# Fitting a nanobody to acids and aromatic rings

This site on a nucleotidyltransferase family protein from Methanospirillum posed a mixed chemical problem. A cluster of aspartates lay beside exposed phenylalanines. Covering a carboxylate costs energy unless a polar partner replaces its water, whereas an aromatic ring generally prefers nonpolar company.

The target sequence: MFDLSDEEYQLLLGILNEHLSGCRVYAFGSRVKGDHHPWSDLDLYIESDKAISSELKEALSESDIPIFVDLIDSQEVSPEFRETLTKVGMVLVATIE

The starting nanobody: QVQLQESGGGLVQAGGSLRLTCALSERNSGYLKLGWFRQPPGKEREFVASLSTVSGTKHYTDSVKGRFTISRDNAENTLYLQMNSLKTEDTAVYYCAARDLFSYSSGGYYDYWGQGTQVTVSS

The two are predicted to dock like this:
């Protein structure tokens, strides 16, 4: 998934589940298309009523996931950004209780 | 469509500091990921640092963490790289780069590149 190994993808999901609650996580950008540059970032859009914690960002940066993960907080972006994201498309990664 | 121009390179002694500047030509740059790369003599271009204009998230390659700081001045449409505690292995041509967050044209790699500025660190 997203050109990550199964182990790397499960590591990502584990970190997200540990630090997020009550949200949906979407992926967008080049890795969603499946013909991306090997070193492109994984771009995630976090749809939540809560701000993204610094602990989550730290956990991702310290993990063995071999690419950078860029987290975009739904509460910190404009309605225009969200409209653009809807038009270009995104893929649901996780729904976190 | 984004044009980039680096400046601020030069010769500096080890332990010294330099500040690189990258002027972006696009007034409404949209949603960008900005980056600094470097090409050491005889080596391939390598990632140094990145900054998302949307999330503010910064990333650094391990060899520069704690020494280099990427930052941006929105009012001047300018990207910076503050380089402290320079080492001889930091000698390289430094390039600024940009990609549109919603562009697919380079597989999500950086689409726009400056011409580079030389940084030489002497012992």
């Amino acid at each position: 998934m997203f050109d990550l190994s199964d182990e790397e993808y499960q590591l990502l999901l584990g970190i997200l589940n540990e630090h997020l609650s009550g949200c949906r996580v979407y992926a967008f950008g080049s890795r969603v298309k499946g013909d991306h540059h090997p070193w492109s970032d994984l771009d995630l859009y976090i749809e939540s009523d809560k701000a993204i914690s610094s602990e989550l960002k730290e956990a991702l940066s310290e993990s063995d996931i071999p690419i950078f993960v860029d987290l975009i907080d739904s509460q910190e972006v404009s309605p225009e950004f969200r409209e653009t994201l809807t038009k270009v498309g995104m893929v649901l990664v996780a729904t976190i209780e | 469509q984004v044009q980039l121009q680096e400046s601020g390179g030069g010769l500096v002694q080890a332990g010294g500091s330099l500040r690189l500047t990258c002027a972006l030509s696009e007034r409404n740059s949209g949603y960008l990921k900005l980056g600094w790369f470097r090409q050491p003599p005889g080596k391939e271009r390598e990632f140094v640092a990145s900054l998302s204009t949307v999330s503010g998230t910064k990333h650094y390659t391990d060899s520069v963490k704690g020494r280099f700081t990427i930052s941006r001045d929105n009012a001047e449409n300018t990207l910076y790289l503050q380089m402290n505690s320079l080492k001889t292995e930091d000698t390289a041509v430094y390039y600024c780069a940009a990609r549109d967050l919603f562009s697919y044209s380079s597989g999500g790699y950086y689409d726009y590149w400056g011409q580079g500025t030389q940084v030489t660190v002497s012992s």

Every structure and binding outcome here came from prediction, not measurement. Residues are numbered sequentially along each chain, without an antibody numbering scheme.

At the start, the binder's Lys33, in its first binding loop (CDR1), formed salt bridges with target Asp41, Asp43 and Asp70. CDR2 lay against the strand carrying Asp70, while CDR3 reached from target Phe28 and Phe81 to His37 and Trp39. A script chose the edits, and each mutant was built from and compared with the best design so far, here called the working design.

## The Asp70 strand and its surroundings

Carrying aspartate in place of Ser55, proline in place of Thr57 and phenylalanine in place of Tyr109, the first mutant formed a complex predicted to be far less stable than the starting one. Ser55 and Thr57 had both hydrogen-bonded to target Asp70. The mutant could not be placed reliably, but neither new CDR2 side chain normally donates a hydrogen bond, and Asp55 may have repelled the target's acid.

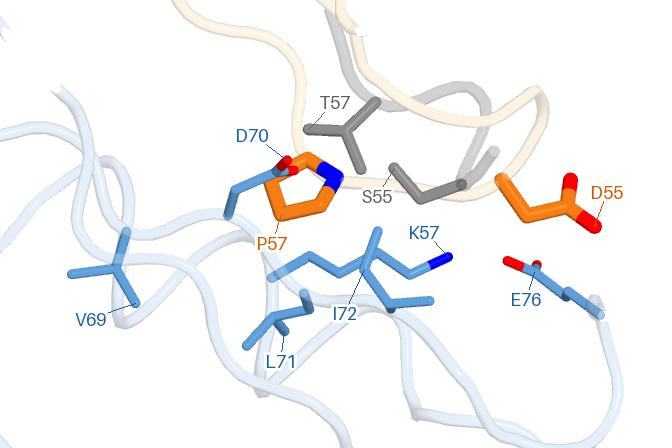
Proline in place of Thr57 and aspartate in place of Ser55 near target Asp70, with old side chains gray, new ones orange and target residues blue. Here and below, any dashes link polar atoms that lie close in one sampled model; the text counts only contacts that most of the models share.

The predicted effect of asparagine in place of Thr57, glutamate in place of His59 and tyrosine in place of Arg99 was stronger binding. Asn57 kept the hydrogen bond to target Asp70 and added others to target Lys57 and the Leu71 backbone. Glu59 rested against target Phe68, as histidine had. In CDR3, Tyr99 gave up arginine's salt bridge to target Asp43 and only grazed Asp41. The wider reach of Asn57 may have helped, though no edit was tested alone. This became the working design.

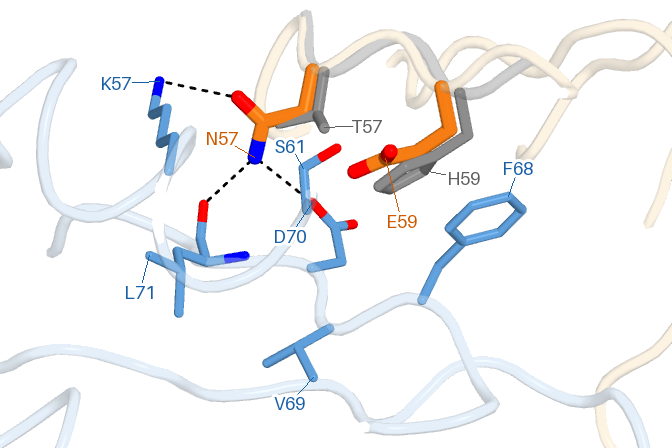
Asparagine in place of Thr57 and glutamate in place of His59, with target Lys57, Phe68, Asp70 and Leu71.

Given alanine in place of Ser52, arginine in place of Ser55 and tyrosine in place of Leu101, the nanobody was expected to bind far less readily. Ser52 had brushed target Asp70, Ser55 had hydrogen-bonded to it, and Leu101 had sat against target Phe28 and Phe81. No trustworthy arrangement emerged, so crowding by the larger arginine and tyrosine remained a guess.

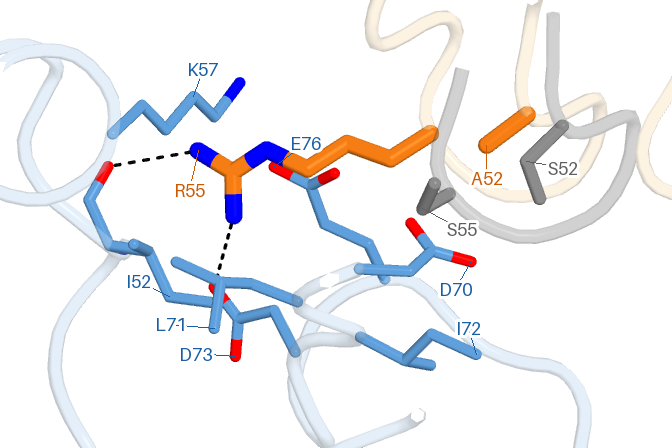
Arginine in place of Ser55 and alanine in place of Ser52, near target Asp70 and Ile72.

For isoleucine in place of both Tyr31 and Phe102, with aspartate in place of Tyr104, the computed call was much worse. Tyr31 had met target Phe81, Tyr104 had met target Ser30, and Phe102 had nestled among target Phe28, Phe81, Thr84, Leu85 and Val88. The mutant's position was uncertain, but removing these rings together probably cost considerable buried surface.

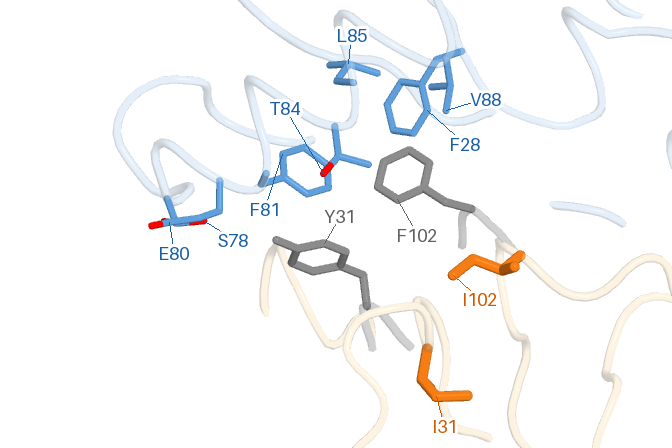
Isoleucine in place of Phe102 and Tyr31, laid onto the working design's pose near target Phe28, Phe81 and Leu85.

In the mutant with methionine in place of Asn57 and histidine in place of Glu59, predicted recognition of the target was better. Met57 traded asparagine's hydrogen bonds for packing against the same target residues, Lys57, Asp70 and Leu71. The restored His59 stayed on target Phe68, and binder Ser52 gained a hydrogen bond to Asp70. A flexible, nonpolar chain may have suited this surface while the serines satisfied the acid, although removing glutamate's charge could also have helped. Both edits were carried into the working design.

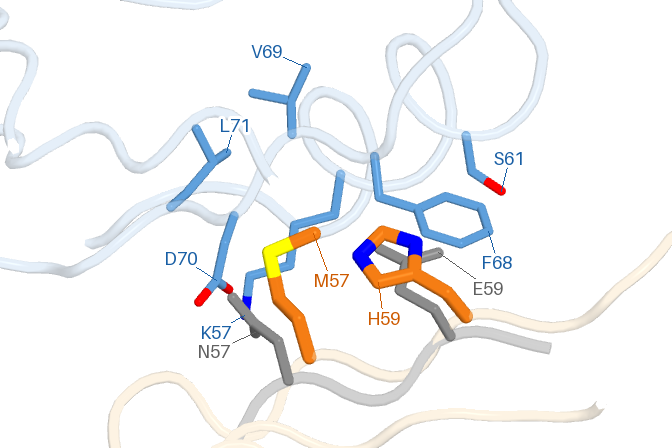
Methionine in place of Asn57 and histidine in place of Glu59, with target Lys57, Phe68, Asp70 and Leu71.

## The Phe81 helix and the neighboring strand

With threonine in place of Phe102 and phenylalanine in place of Tyr109, the modelled complex appeared far less stable than the working design's. Thr102 still touched target Phe81 and Thr84 but no longer reached Phe28, Leu85 or Val88. Phe109 kept tyrosine's contacts with target His37 and Trp39, making the vacated hydrophobic patch the likelier cause.

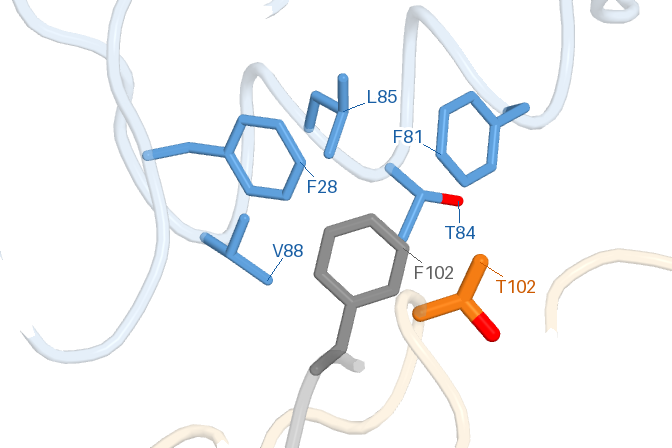
Threonine in place of Phe102, with target Phe28, Phe81, Thr84, Leu85 and Val88.

The expected effect of tryptophan in place of Val54 and tyrosine in place of Met57 was much weaker binding. Trp54 stayed on target Ile72 but exchanged Phe81 for Phe28, and Tyr57 kept methionine's partners. These modest changes did not explain so large a drop.

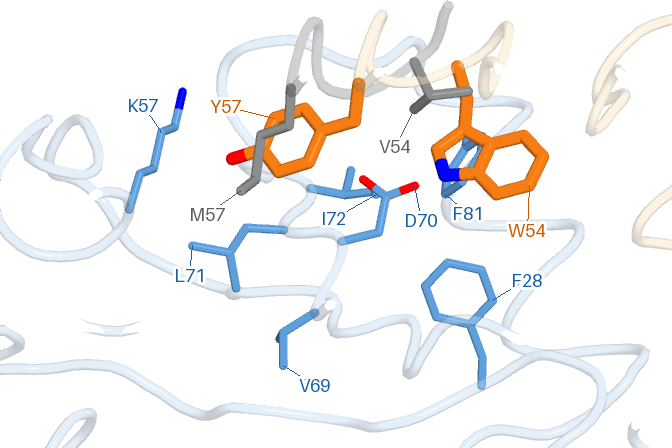
Tyrosine in place of Met57 and tryptophan in place of Val54, near target Phe28, Lys57, Ile72 and Phe81.

With asparagine in place of Ser52, valine in place of Phe102 and aspartate in place of Gly107, the nanobody was predicted to bind much less readily. Asn52 preserved the hydrogen bond to target Asp70, but Val102 reached only Thr84 on the target helix. Asp107 kept glycine's backbone bond to target His37 and lost the one to Ser30. Either CDR3 edit could have contributed.

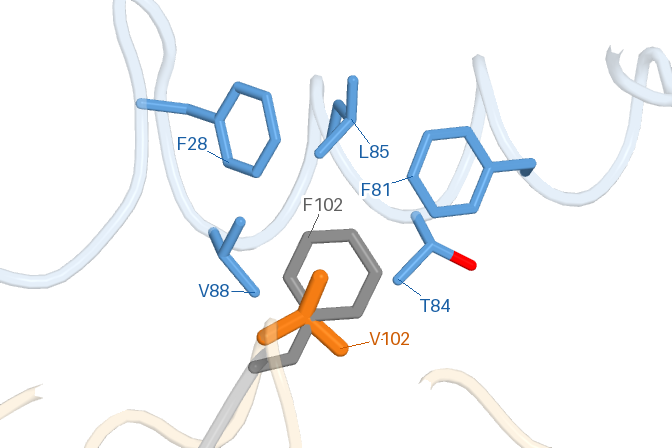
Valine in place of Phe102, with target Phe28, Phe81 and Thr84.

Threonine in place of Phe102, this time with methionine in place of Tyr104, drew a far worse prediction. Thr102 again touched only target Phe81 and Thr84. Met104 lay against target Lys87, away from tyrosine's site on target Gly29, Ser30 and Lys33. As in the earlier Thr102 and Val102 mutants, binder Tyr31 lost its hydrogen bond to Phe81 and binder Leu101 lost its packing there, suggesting that the Phe102 ring also steadied its neighbors.

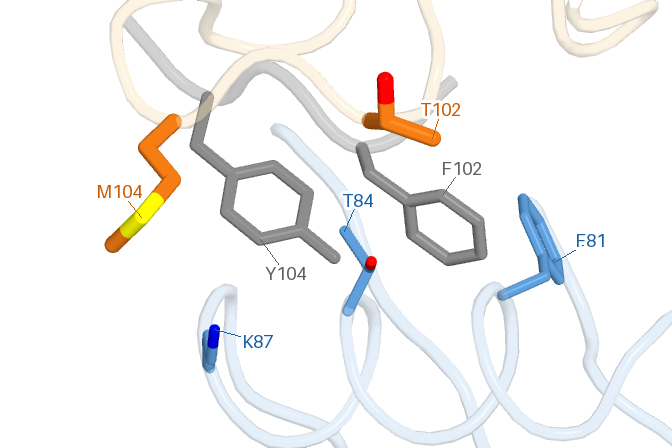
Threonine in place of Phe102 and methionine in place of Tyr104, with the old binder laid onto the new pose near target Phe81, Thr84 and Lys87.

In the mutant with valine in place of Tyr31, isoleucine in place of Met57 and alanine in place of Leu101, computed recognition was far poorer. There was no dependable structure to inspect. Shortening residues 31 and 101 plausibly uncovered target Phe81, and branched isoleucine may have followed the Asp70 strand less easily than methionine.

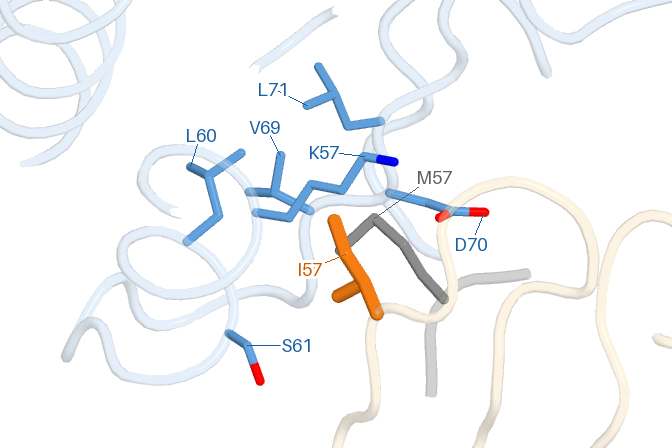
Isoleucine in place of Met57, near target Lys57, Asp70 and Leu71.

Carrying phenylalanine in place of Tyr31 and alanine in place of Gly108, the complex was predicted to be much less stable. Tyr31 had packed against target Phe81 and hydrogen-bonded to its backbone, whereas Phe31, lacking the hydroxyl, found no lasting partner. Ala108 skimmed target Asp35 instead of Ser30 and Ser40. The binder shifted, and its Phe102 left target Phe28, Phe81 and Leu85. Either the missing hydroxyl or the added methyl could have prompted the move.

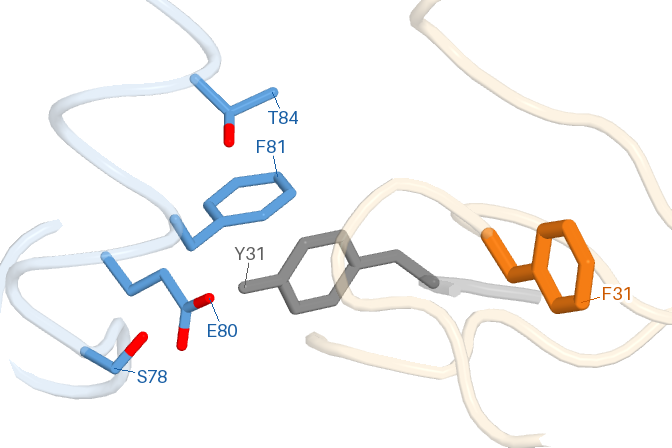
Phenylalanine in place of Tyr31, near target Ser78, Glu80 and Phe81.

## The aspartate cluster and nearby loops

The modelled effect of asparagine in place of Tyr31, arginine in place of Tyr99 and glutamate in place of Tyr104 was far weaker binding. Arg99 formed salt bridges with target Asp41 and Asp43, where tyrosine had made little contact, and Glu104 paired with target Lys33. However, Asn31 lost the hydrogen bond to target Phe81, and Glu104 no longer covered Gly29 and Ser30. The new ion pairs may not have repaid those losses and the cost of shedding water.

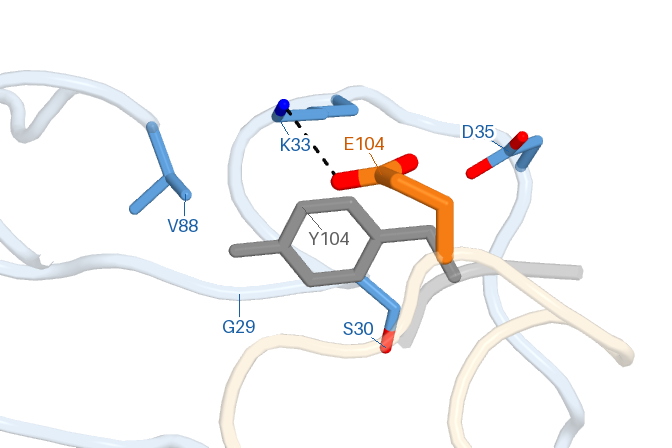
Glutamate in place of Tyr104, with target Gly29, Ser30, Lys33 and Asp35.

Given leucine in place of Ser52 and glycine in place of Tyr99, the nanobody was expected to bind far less readily. Leu52 pressed against target Asp70 and Ile72 without serine's hydrogen bond. Binder Ser55 also lost its bond to Asp70, although His59 gained one. Hydrocarbon against a carboxylate was probably costly, and Gly99, which made no consistent contact, may have loosened CDR3.

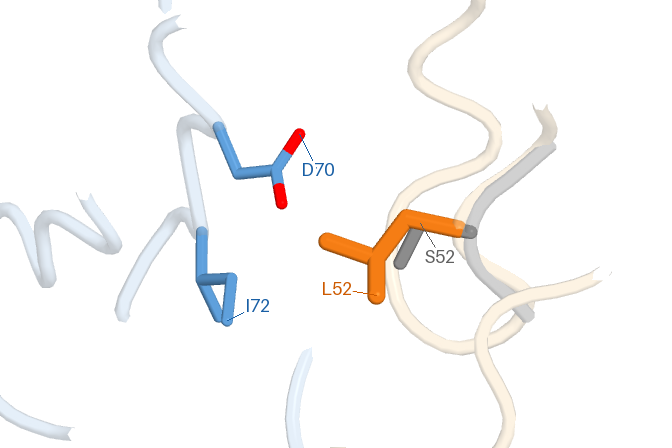
Leucine in place of Ser52, beside target Asp70 and Ile72.

For phenylalanine in place of Tyr31, arginine in place of Tyr99 and glutamate in place of Tyr104, the predicted call was much worse. Phe31 lay against target Glu80 and Phe81 without tyrosine's hydrogen bond. Arg99 and Glu104 formed the same salt bridges as in the Asn31 mutant, but Glu104 also approached the like charge of target Asp35. Neither an amide nor a plain ring at position 31 made this charged combination competitive.

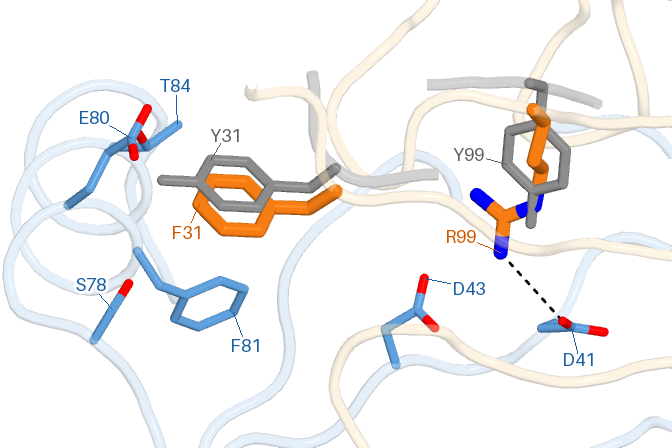
Phenylalanine in place of Tyr31 and arginine in place of Tyr99, with target Asp41, Asp43, Glu80 and Phe81.

In the mutant with aspartate in place of binder Lys33 and histidine in place of Leu101, predicted recognition was much poorer. Lysine's salt bridges to the aspartate cluster vanished, leaving Asp33 close to the negative charge of target Asp41. His101 hydrogen-bonded to target Asp43 but abandoned Phe28 and Phe81. Repulsion and lost hydrophobic packing probably both mattered.

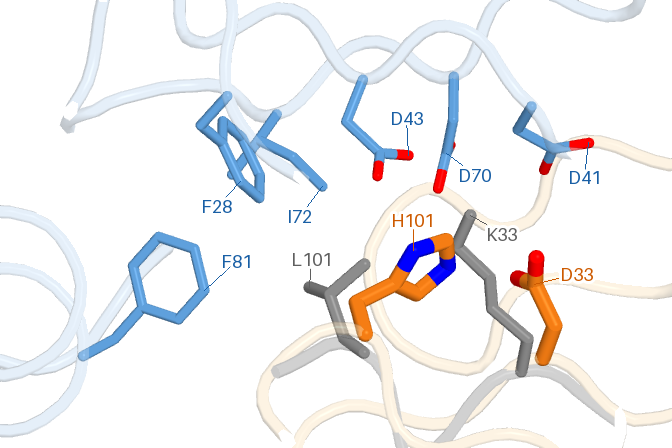
Histidine in place of Leu101 and aspartate in place of Lys33, with target Phe28, Asp41, Asp43, Asp70 and Phe81.

With glycine in place of Ser55 and asparagine in place of Tyr109, the computed complex appeared far less stable. The Gly55 backbone bonded to target Lys57, but positions 52 and 55 both lost their hydrogen bonds to target Asp70, while binder His59 gained one. Asn109 hydrogen-bonded to target His37 but no longer reached Trp39. The new polar contacts apparently did not make up for the lost hydroxyl and ring.

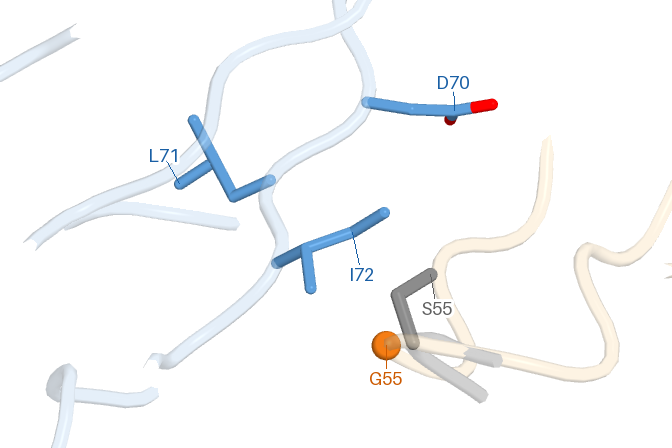
Glycine in place of Ser55, near target Asp70, Leu71 and Ile72.

## The whole interface

The best design overall was the fifth mutant: QVQLQESGGGLVQAGGSLRLTCALSERNSGYLKLGWFRQPPGKEREFVASLSTVSGMKHYTDSVKGRFTISRDNAENTLYLQMNSLKTEDTAVYYCAAYDLFSYSSGGYYDYWGQGTQVTVSS

It carried methionine in place of Thr57 and tyrosine in place of Arg99, with position 59 back at histidine. It was predicted to be far better than the start, and its modelled interface was moderately confident.

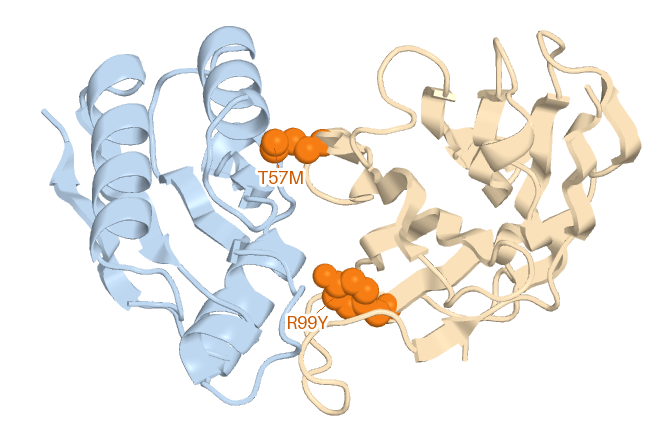
The final complex, with the target pale blue, the binder pale orange and the changed side chains, Met57 and Tyr99, as orange spheres.

Because edits always came in groups, the preferences of single positions are inferences. Facing the target's aspartates, the predictions favored a positive lysine at binder position 33 and small hydrogen-bond donors at 52 and 55. Along the neighboring surface, they favored compact Val54, flexible Met57, and His59 with framework Phe47 against target Phe68.

Around target Phe28 and Phe81, they favored nonpolar Leu101, the full ring of Phe102, and Tyr31 with its hydroxyl. Further along CDR3, they favored tyrosines at 104 and 109, with glycines at 107 and 108. They argued against shrinking Phe102, putting acids or bulky nonpolar groups where Lys33 and the serines met the aspartates, and trading aromatic packing for extra salt bridges.